# Interface variants of a minibinder against ribonuclease H

The target was ribonuclease H from *Littorina saxatilis*.

Target sequence: MSDTSKKALTLAMIADHYPEEAWIHAYTDGSATGVVRDGGAGVLVRYPEGEAQTASIPTGLHCTNYNAEVQALKTAATIVEGSDHECPQVVFLTDAMSALQALSSNKETELNNALQQVAQNRRVVLQWVPAHCDIAGNEAADKLAKEGASKEQFTSQLQYKGKKKDNNQKQEENQSGER

Starting minibinder: MRILDIEVTPQRDPETGNVELSTNFAFDRPISFVEFARRILELRRSDYYLGVVNPSDPRRLAVETLMSAEADEDDIERAADEQIAIVRRIAAEQ

In silico complex, binder last:
Amino acid sequence: MSDTSKKALTLAMIADHYPEEAWIHAYTDGSATGVVRDGGAGVLVRYPEGEAQTASIPTGLHCTNYNAEVQALKTAATIVEGSDHECPQVVFLTDAMSALQALSSNKETELNNALQQVAQNRRVVLQWVPAHCDIAGNEAADKLAKEGASKEQFTSQLQYKGKKKDNNQKQEENQSGER
Amino acid sequence: MRILDIEVTPQRDPETGNVELSTNFAFDRPISFVEFARRILELRRSDYYLGVVNPSDPRRLAVETLMSAEADEDDIERAADEQIAIVRRIAAEQ
């Protein structure tokens, strides 16, 4: 099957199974590029009636692909969990490689907890799509992740943990590192 | 862990001829949504489109596959058998 046919079929499947008037659509992507491995997470959440939320956050210097993907999915789950929108169902749309990277990290328990919090009040679907689909929502998430990686990476208190000043290390989680 | 029911629902799109194959599973106890998703991704042999449903009943899982218009009944049956074998393997690991 050609890439053009896969794109058309994927778009039709998404529209048929997760109509935008009845489902929250959450797109995520993580980026960890460059010599220093600047990390970024991109999220686009679209609600019925056209409301949308975005996030574009730096995830830290020396970011792994796993950490960026986990932060993107966790951020999307947190946005949806905190939303007052009454839509009873959400689909998280990602390609299989991004999902595998996120689920293979040592933070998969945290991601599972975030998804379970959403599931208390909503039906949750995690839908994998083939790579190279050029889905507009996935493209938006990719751009937001790269934008997040371009932002000033946060220098955290963790650079002082060993009592030696390192200057190049930054905490990658979007929290200030509590706990 | 035991699979209590398996429902296979192929639907051919009348405009394109493509097939959306849904394989639905019911289990004897709640499943770990993330663990099943991860293991299915690791064990798959093709570019399946995978939906994992977590309705109000966490004992259910749906696996969805998109097949081309050239898929015949034997191809559909083979795809369903592959998904069933994968899910059975994961259930036996639990």

All structures and effects described here were computed by structure prediction, and none was measured in a binding experiment.

## Helix 1 and the binder's sheet

F33Y/V52Y was predicted to bind much more weakly than the starting design, the first incumbent. Binder F33, in helix 1, had rested on target L115 and L126, while V52, in strand 3, paired with the backbone of target L126 and touched W128. The mutant had no reliable pose; larger, hydroxyl-bearing side chains may fit this hydrophobic surface poorly.

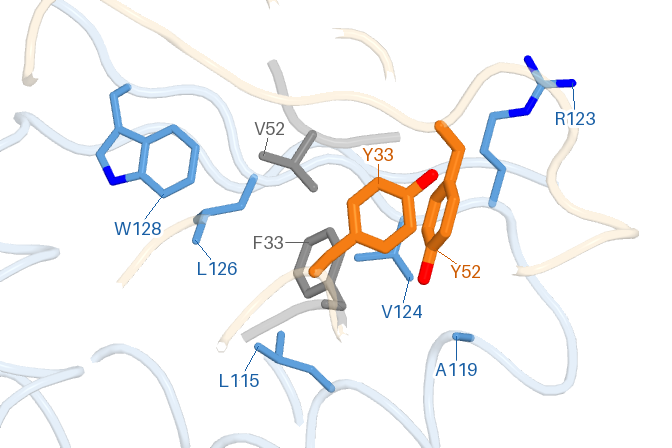
V52Y and F33Y overlaid on the earlier pose, with old side chains gray, new ones orange and target residues, including L115, L126 and W128, blue. Here and below, any dashes link polar atoms that lie close in one sampled model; a bond that most other predictions lack is treated as absent in the text.

A37W/V52L was strongly disfavored by the calculation. Both original residues had lain against target W128, and the mutant could not be placed with confidence. Crowding by tryptophan in an alanine's space is plausible, although the edits were not separated.

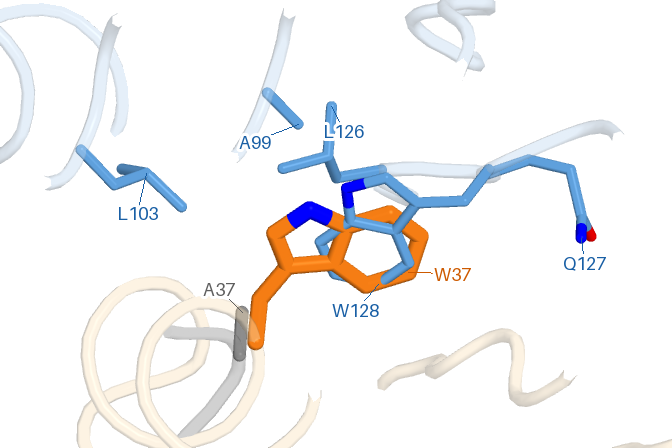
A37W overlaid on the earlier pose, near target L103, L126 and W128.

E20Y/R44M was expected to reduce affinity greatly. Binder E20, in strand 2, had hydrogen-bonded to target H17 despite the nearby like charge of D16; binder loop residue R44 only grazed target A96. No dependable pose remained, so any relief of repulsion apparently did not compensate.

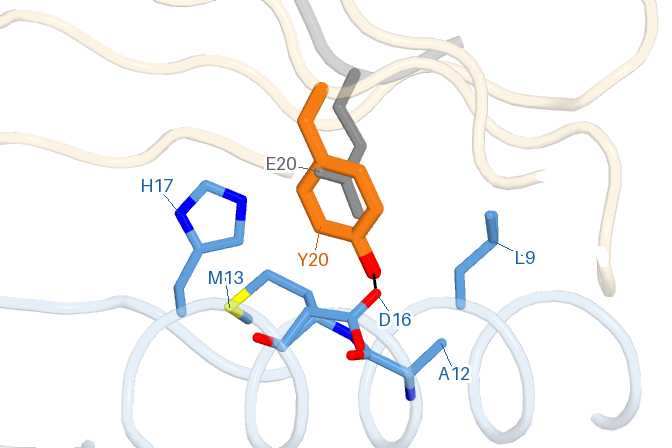
E20Y with target M13, D16 and H17.

## Strand 3 and the adjacent helix

Y49L/V53F was predicted to bind more weakly. In strand 3, Y49 had only brushed target W128, and V53 target V124 and V125. These marginal contacts did not explain the result, and the mutant's placement was uncertain.

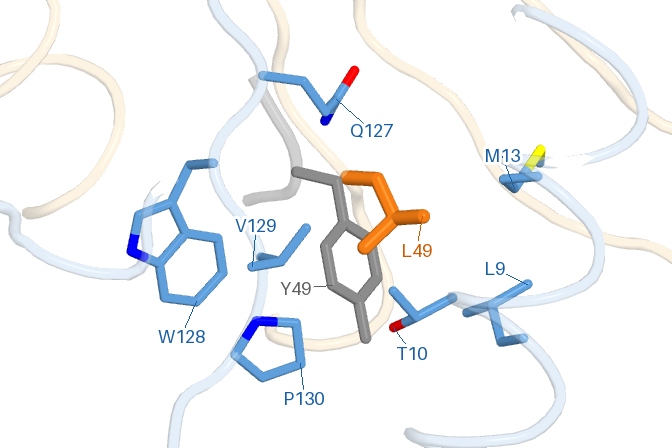
Y49L with target T10, M13, W128 and P130.

Y49L/N54M was predicted to bind much more tightly and became the incumbent. The pose shifted, and two peripheral positions became engaged. Binder L49 packed against target T10, M13 and P130, while M54 settled among target L115, Q116, A119 and V124 and formed a backbone hydrogen bond with V124. Flexible, nonpolar methionine probably suits that largely hydrophobic patch better than asparagine. The preceding mutant also carried Y49L, which hints at a role for N54M, but V53F confounded the comparison.

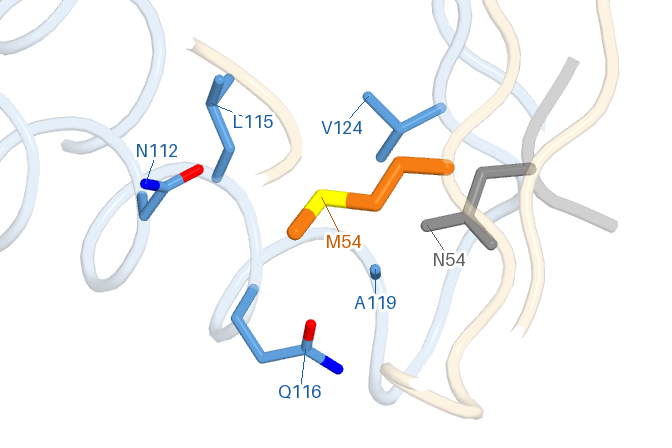
N54M with target L115, Q116, A119 and V124.

L49H/V53Y was heavily disfavored relative to the new incumbent. Binder H49 kept target M13 but lost T10 and P130, whereas Y53 lay on target R123 and V125 as valine had. Hydrogen bonds from binder L50 to target W128 and from binder E64 to target H17 also disappeared. A polar ring at position 49 may have loosened the strand pairing.

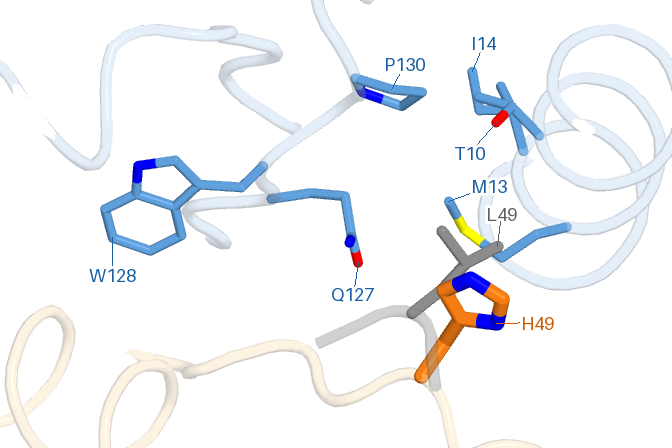
L49H with target T10, M13 and P130.

R38V/M54P was expected to reduce affinity sharply. Binder R38, in helix 1, had contacted target L100 and Q101, and M54 had paired with target V124. No credible pose emerged. Proline lacks an amide hydrogen and distorts strands, which could account for the loss, although R38V may have contributed.

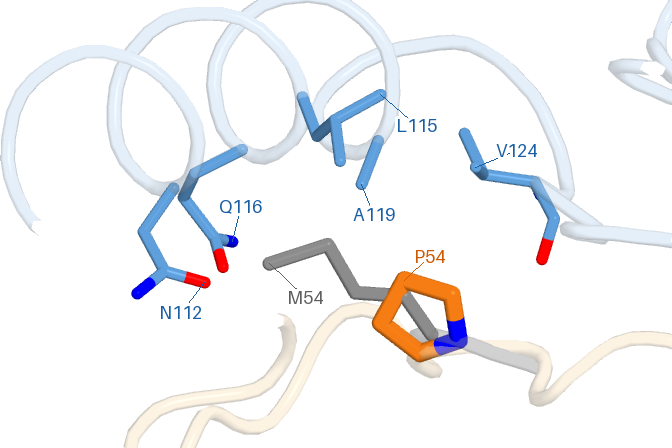
M54P overlaid on the earlier pose, near target L115, A119 and V124.

## Helix 1 and its flanking loops

S32A/E35T left predicted affinity essentially unchanged. Binder position 32 stayed at the fringe, near target N112. Threonine at 35 removed a like-charge pairing with target E108 and still hydrogen-bonded to it, but this brought no evident benefit, and the incumbent was kept.

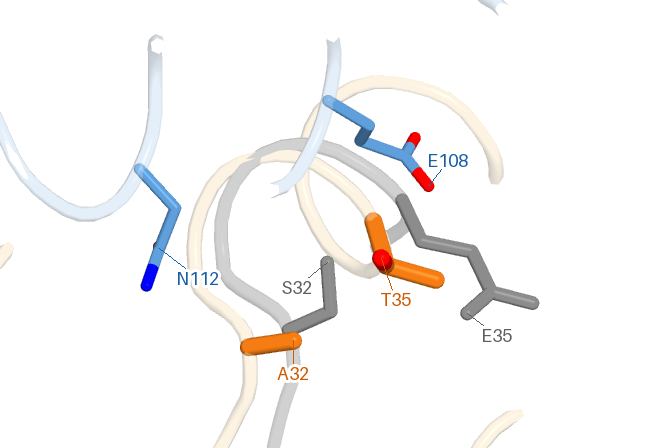
E35T and S32A with target E108 and N112.

R44V/V52I was neither favored nor disfavored by the calculation and was not adopted. Binder position 44 gave up faint contacts with target M97 and W128. I52 preserved the backbone hydrogen bond to target L126, consistent with isoleucine sharing valine's preference for strands.

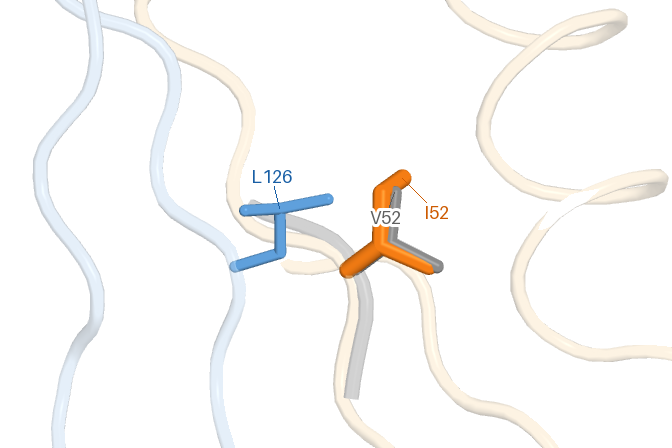
V52I with target L126.

R38L/E42N was predicted to bind far more weakly. Binder L38 retained target L100 but lost Q101, and N42 lacked even the glancing Q101 contact of glutamate. Binder L41 also moved from target W128 to L126, and binder E35 lost its hydrogen bond to target E108, suggesting that helix 1 was less well seated.

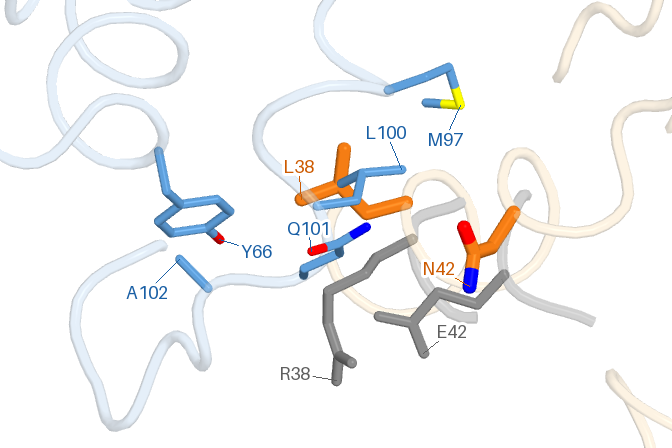
R38L and E42N with target M97, L100 and Q101.

## Across the sheet and helix faces

The calculation strongly disfavored N18K/F33T. Binder N18, in strand 2, had scarcely reached target M13 and D16, whereas F33 had covered target L115 and L126. The mutant lacked a reliable pose. Loss of the aromatic ring seems the likelier cause, since small, polar threonine could hardly cover both leucines.

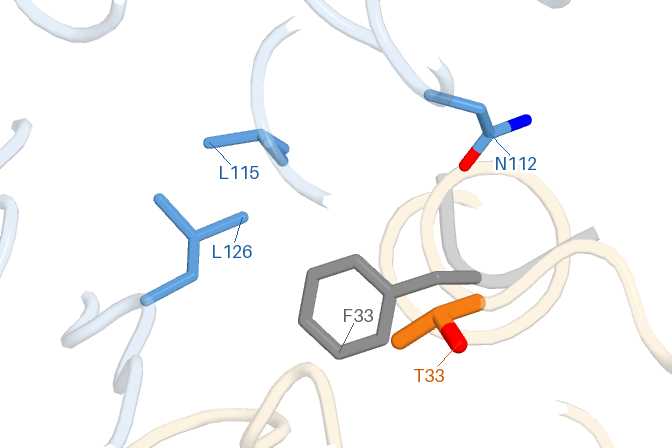
F33T overlaid on the earlier pose, near target N112, L115 and L126.

D13Q/G51L was expected to cause a large drop in affinity. Binder D13, in strand 1, had sat near the like-charged target D16, and G51, in strand 3, lightly touched target V125, L126 and Q127. Despite removal of the charge, no convincing complex formed, perhaps because the paired strands left little room for leucine.

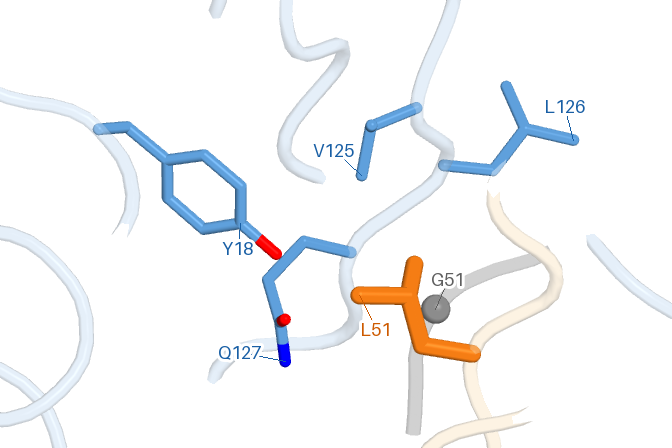
G51L with target Y18, V125, L126 and Q127.

V34Y/R38H was predicted to bind much more weakly. Binder V34 had nestled against target E108, L111 and N112, with a backbone hydrogen bond to N112, and R38 had met target L100 and Q101. The pose became uncertain, possibly because two rings could not fit on this helix face.

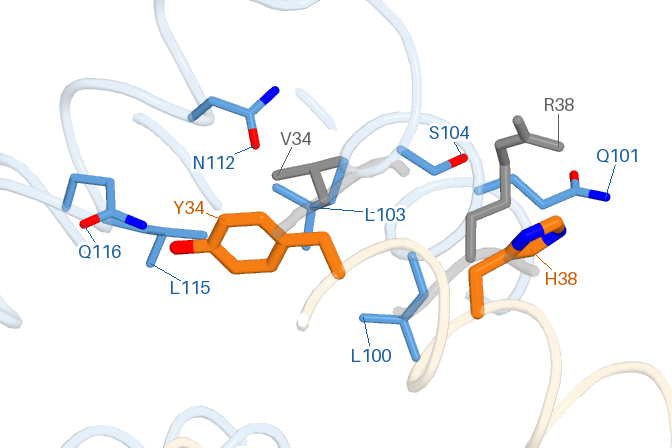
V34Y and R38H with target L100, Q101, L103 and N112.

R45E/M54E was also strongly disfavored. Binder loop residue R45 had made no lasting contact, but M54 had occupied the patch around target L115, A119 and V124. Burying a carboxylate there would probably be costly, though no trustworthy pose was available to check this.

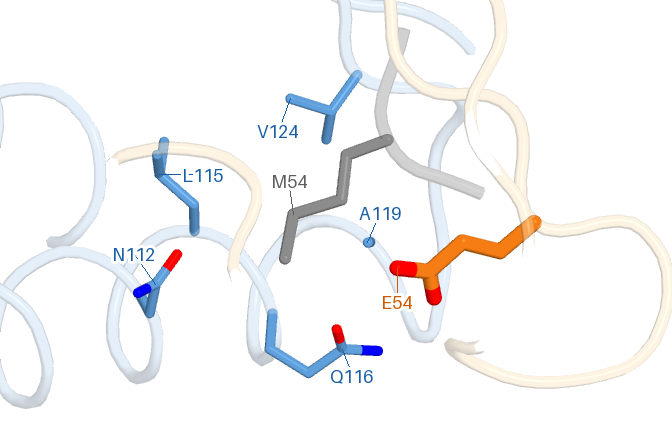
M54E overlaid on the earlier pose, near target L115, Q116, A119 and V124.

## Helix 1, strands 3 and 4, and neighboring loops

R38A/S68P was expected to enhance affinity, and both edits were carried forward. Binder A38 packed against target L103 and S104 in place of L100 and Q101, and binder R39 gained contact with S104. Binder E35 lost both its hydrogen bond and its like-charge encounter with target E108. In the loop, P68 skimmed target M13 just as serine had. The small alanine may have let helix 1 settle differently, but loop stiffening by proline could not be excluded.

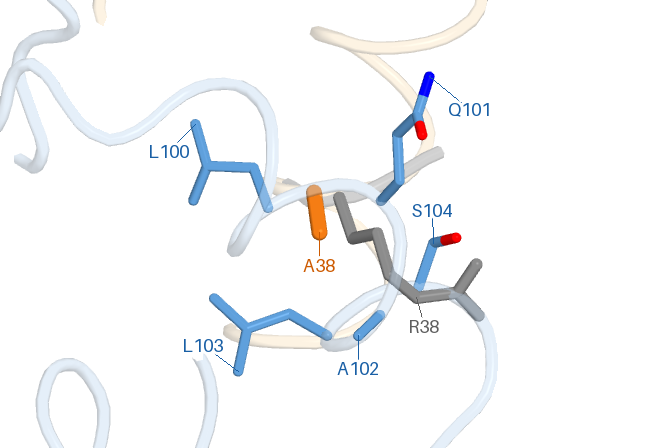
R38A with target L100, Q101, L103 and S104.

L66H/P68F was predicted to bind more weakly than this incumbent. Binder position 66, in strand 4, exchanged target H17 for M13, and F68 reached target L9 and M13. Meanwhile binder L49 lost target T10, and binder L50 lost its backbone bond to target W128. The added packing may have come at the expense of strand pairing.

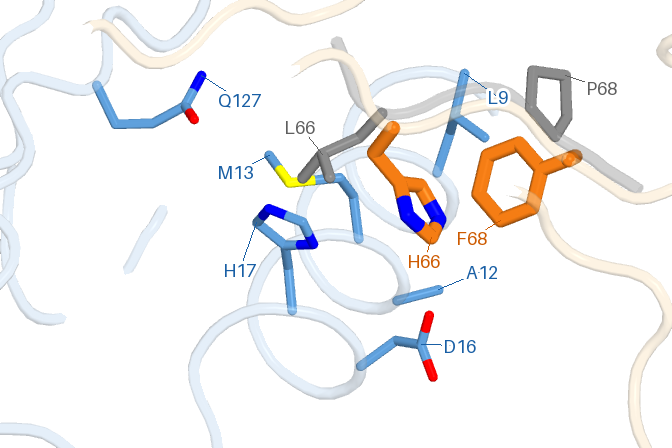
L66H and P68F with target L9, M13 and H17.

S32N/V53M was predicted to bind about as tightly as the incumbent, which was retained. Binder N32 made fuller contact with target N112, and M53 kept valine's contacts with target R123 and V125. Any gain may have been offset as binder F33 lost target L115 and binder E64 lost its hydrogen bond to target H17.

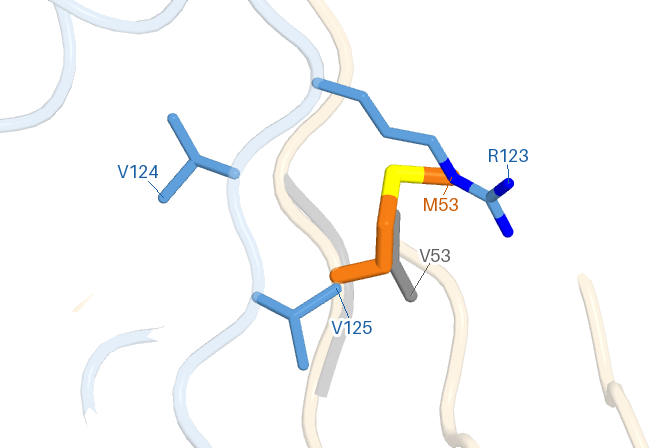
V53M with target R123, V124 and V125.

M54W/S56Y was expected to reduce affinity greatly. Binder W54 kept the backbone bond to target V124 but packed only against Q116, suggesting that the indole was too bulky for methionine's site. In the loop, Y56 traded a hydrogen bond with target Q116 for bonds to the backbone of target P88, N121 and R123 and packing along N121 to R123. These contacts apparently did not compensate.

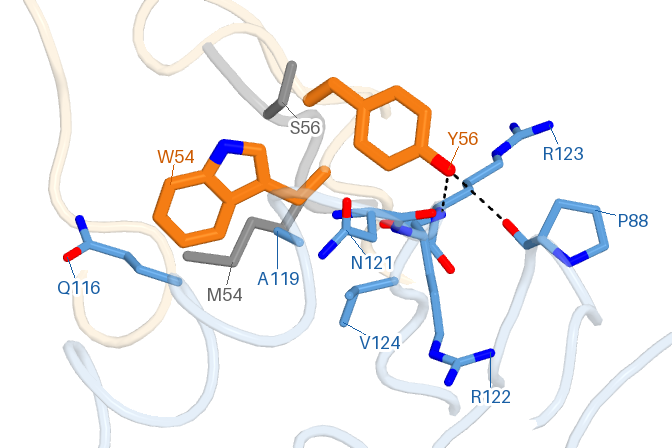
M54W and S56Y with target P88, Q116, N121, R123 and V124.

## The whole interface

The best design overall was R38A/Y49L/N54M/S68P, which had a confidently modelled interface and was predicted to bind much more tightly than the start.

Final sequence: MRILDIEVTPQRDPETGNVELSTNFAFDRPISFVEFAARILELRRSDYLLGVVMPSDPRRLAVETLMPAEADEDDIERAADEQIAIVRRIAAEQ

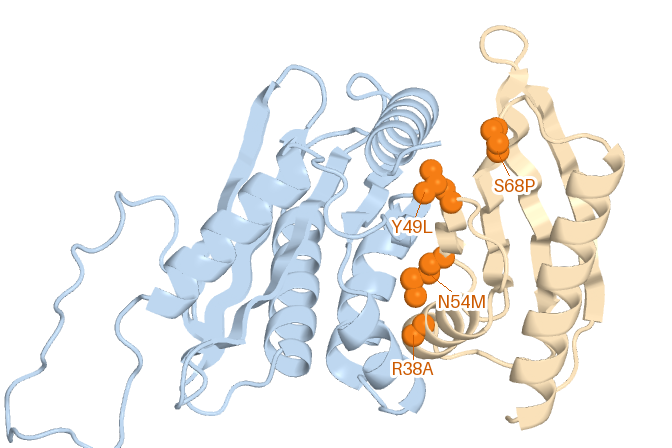
The final complex, with the target pale blue, the binder pale orange and side chains that differ from the start as orange spheres.

The predictions favored a binder strand paired with the target's strand, through backbone bonds from binder L50, V52 and M54 to target W128, L126 and V124, respectively. Nonpolar side chains were preferred at both ends: leucine at 49, finally against target T10, I14 and P130, and methionine at 54, against target L115, Q116, A119 and V124. Between them, glycine was retained at 51, while isoleucine at 52 and methionine at 53 were tolerated.

On helix 1, the favored arrangement placed F33 on target L115 and L126, V34 on target L103, L111 and N112, a small A38 on target L103 and S104, and L41 on target L100 and W128. In strand 4, binder E64 added a hydrogen bond to target H17 and a salt bridge to target R123.

The calculation disfavored mutants with added bulk at binder positions 34, 37 or 51, aromatic rings at 52 or 53, tyrosine or threonine at 33, histidine at 49, or proline, glutamate or tryptophan at 54. Because every edit was tested with a partner, these individual preferences remain inferences.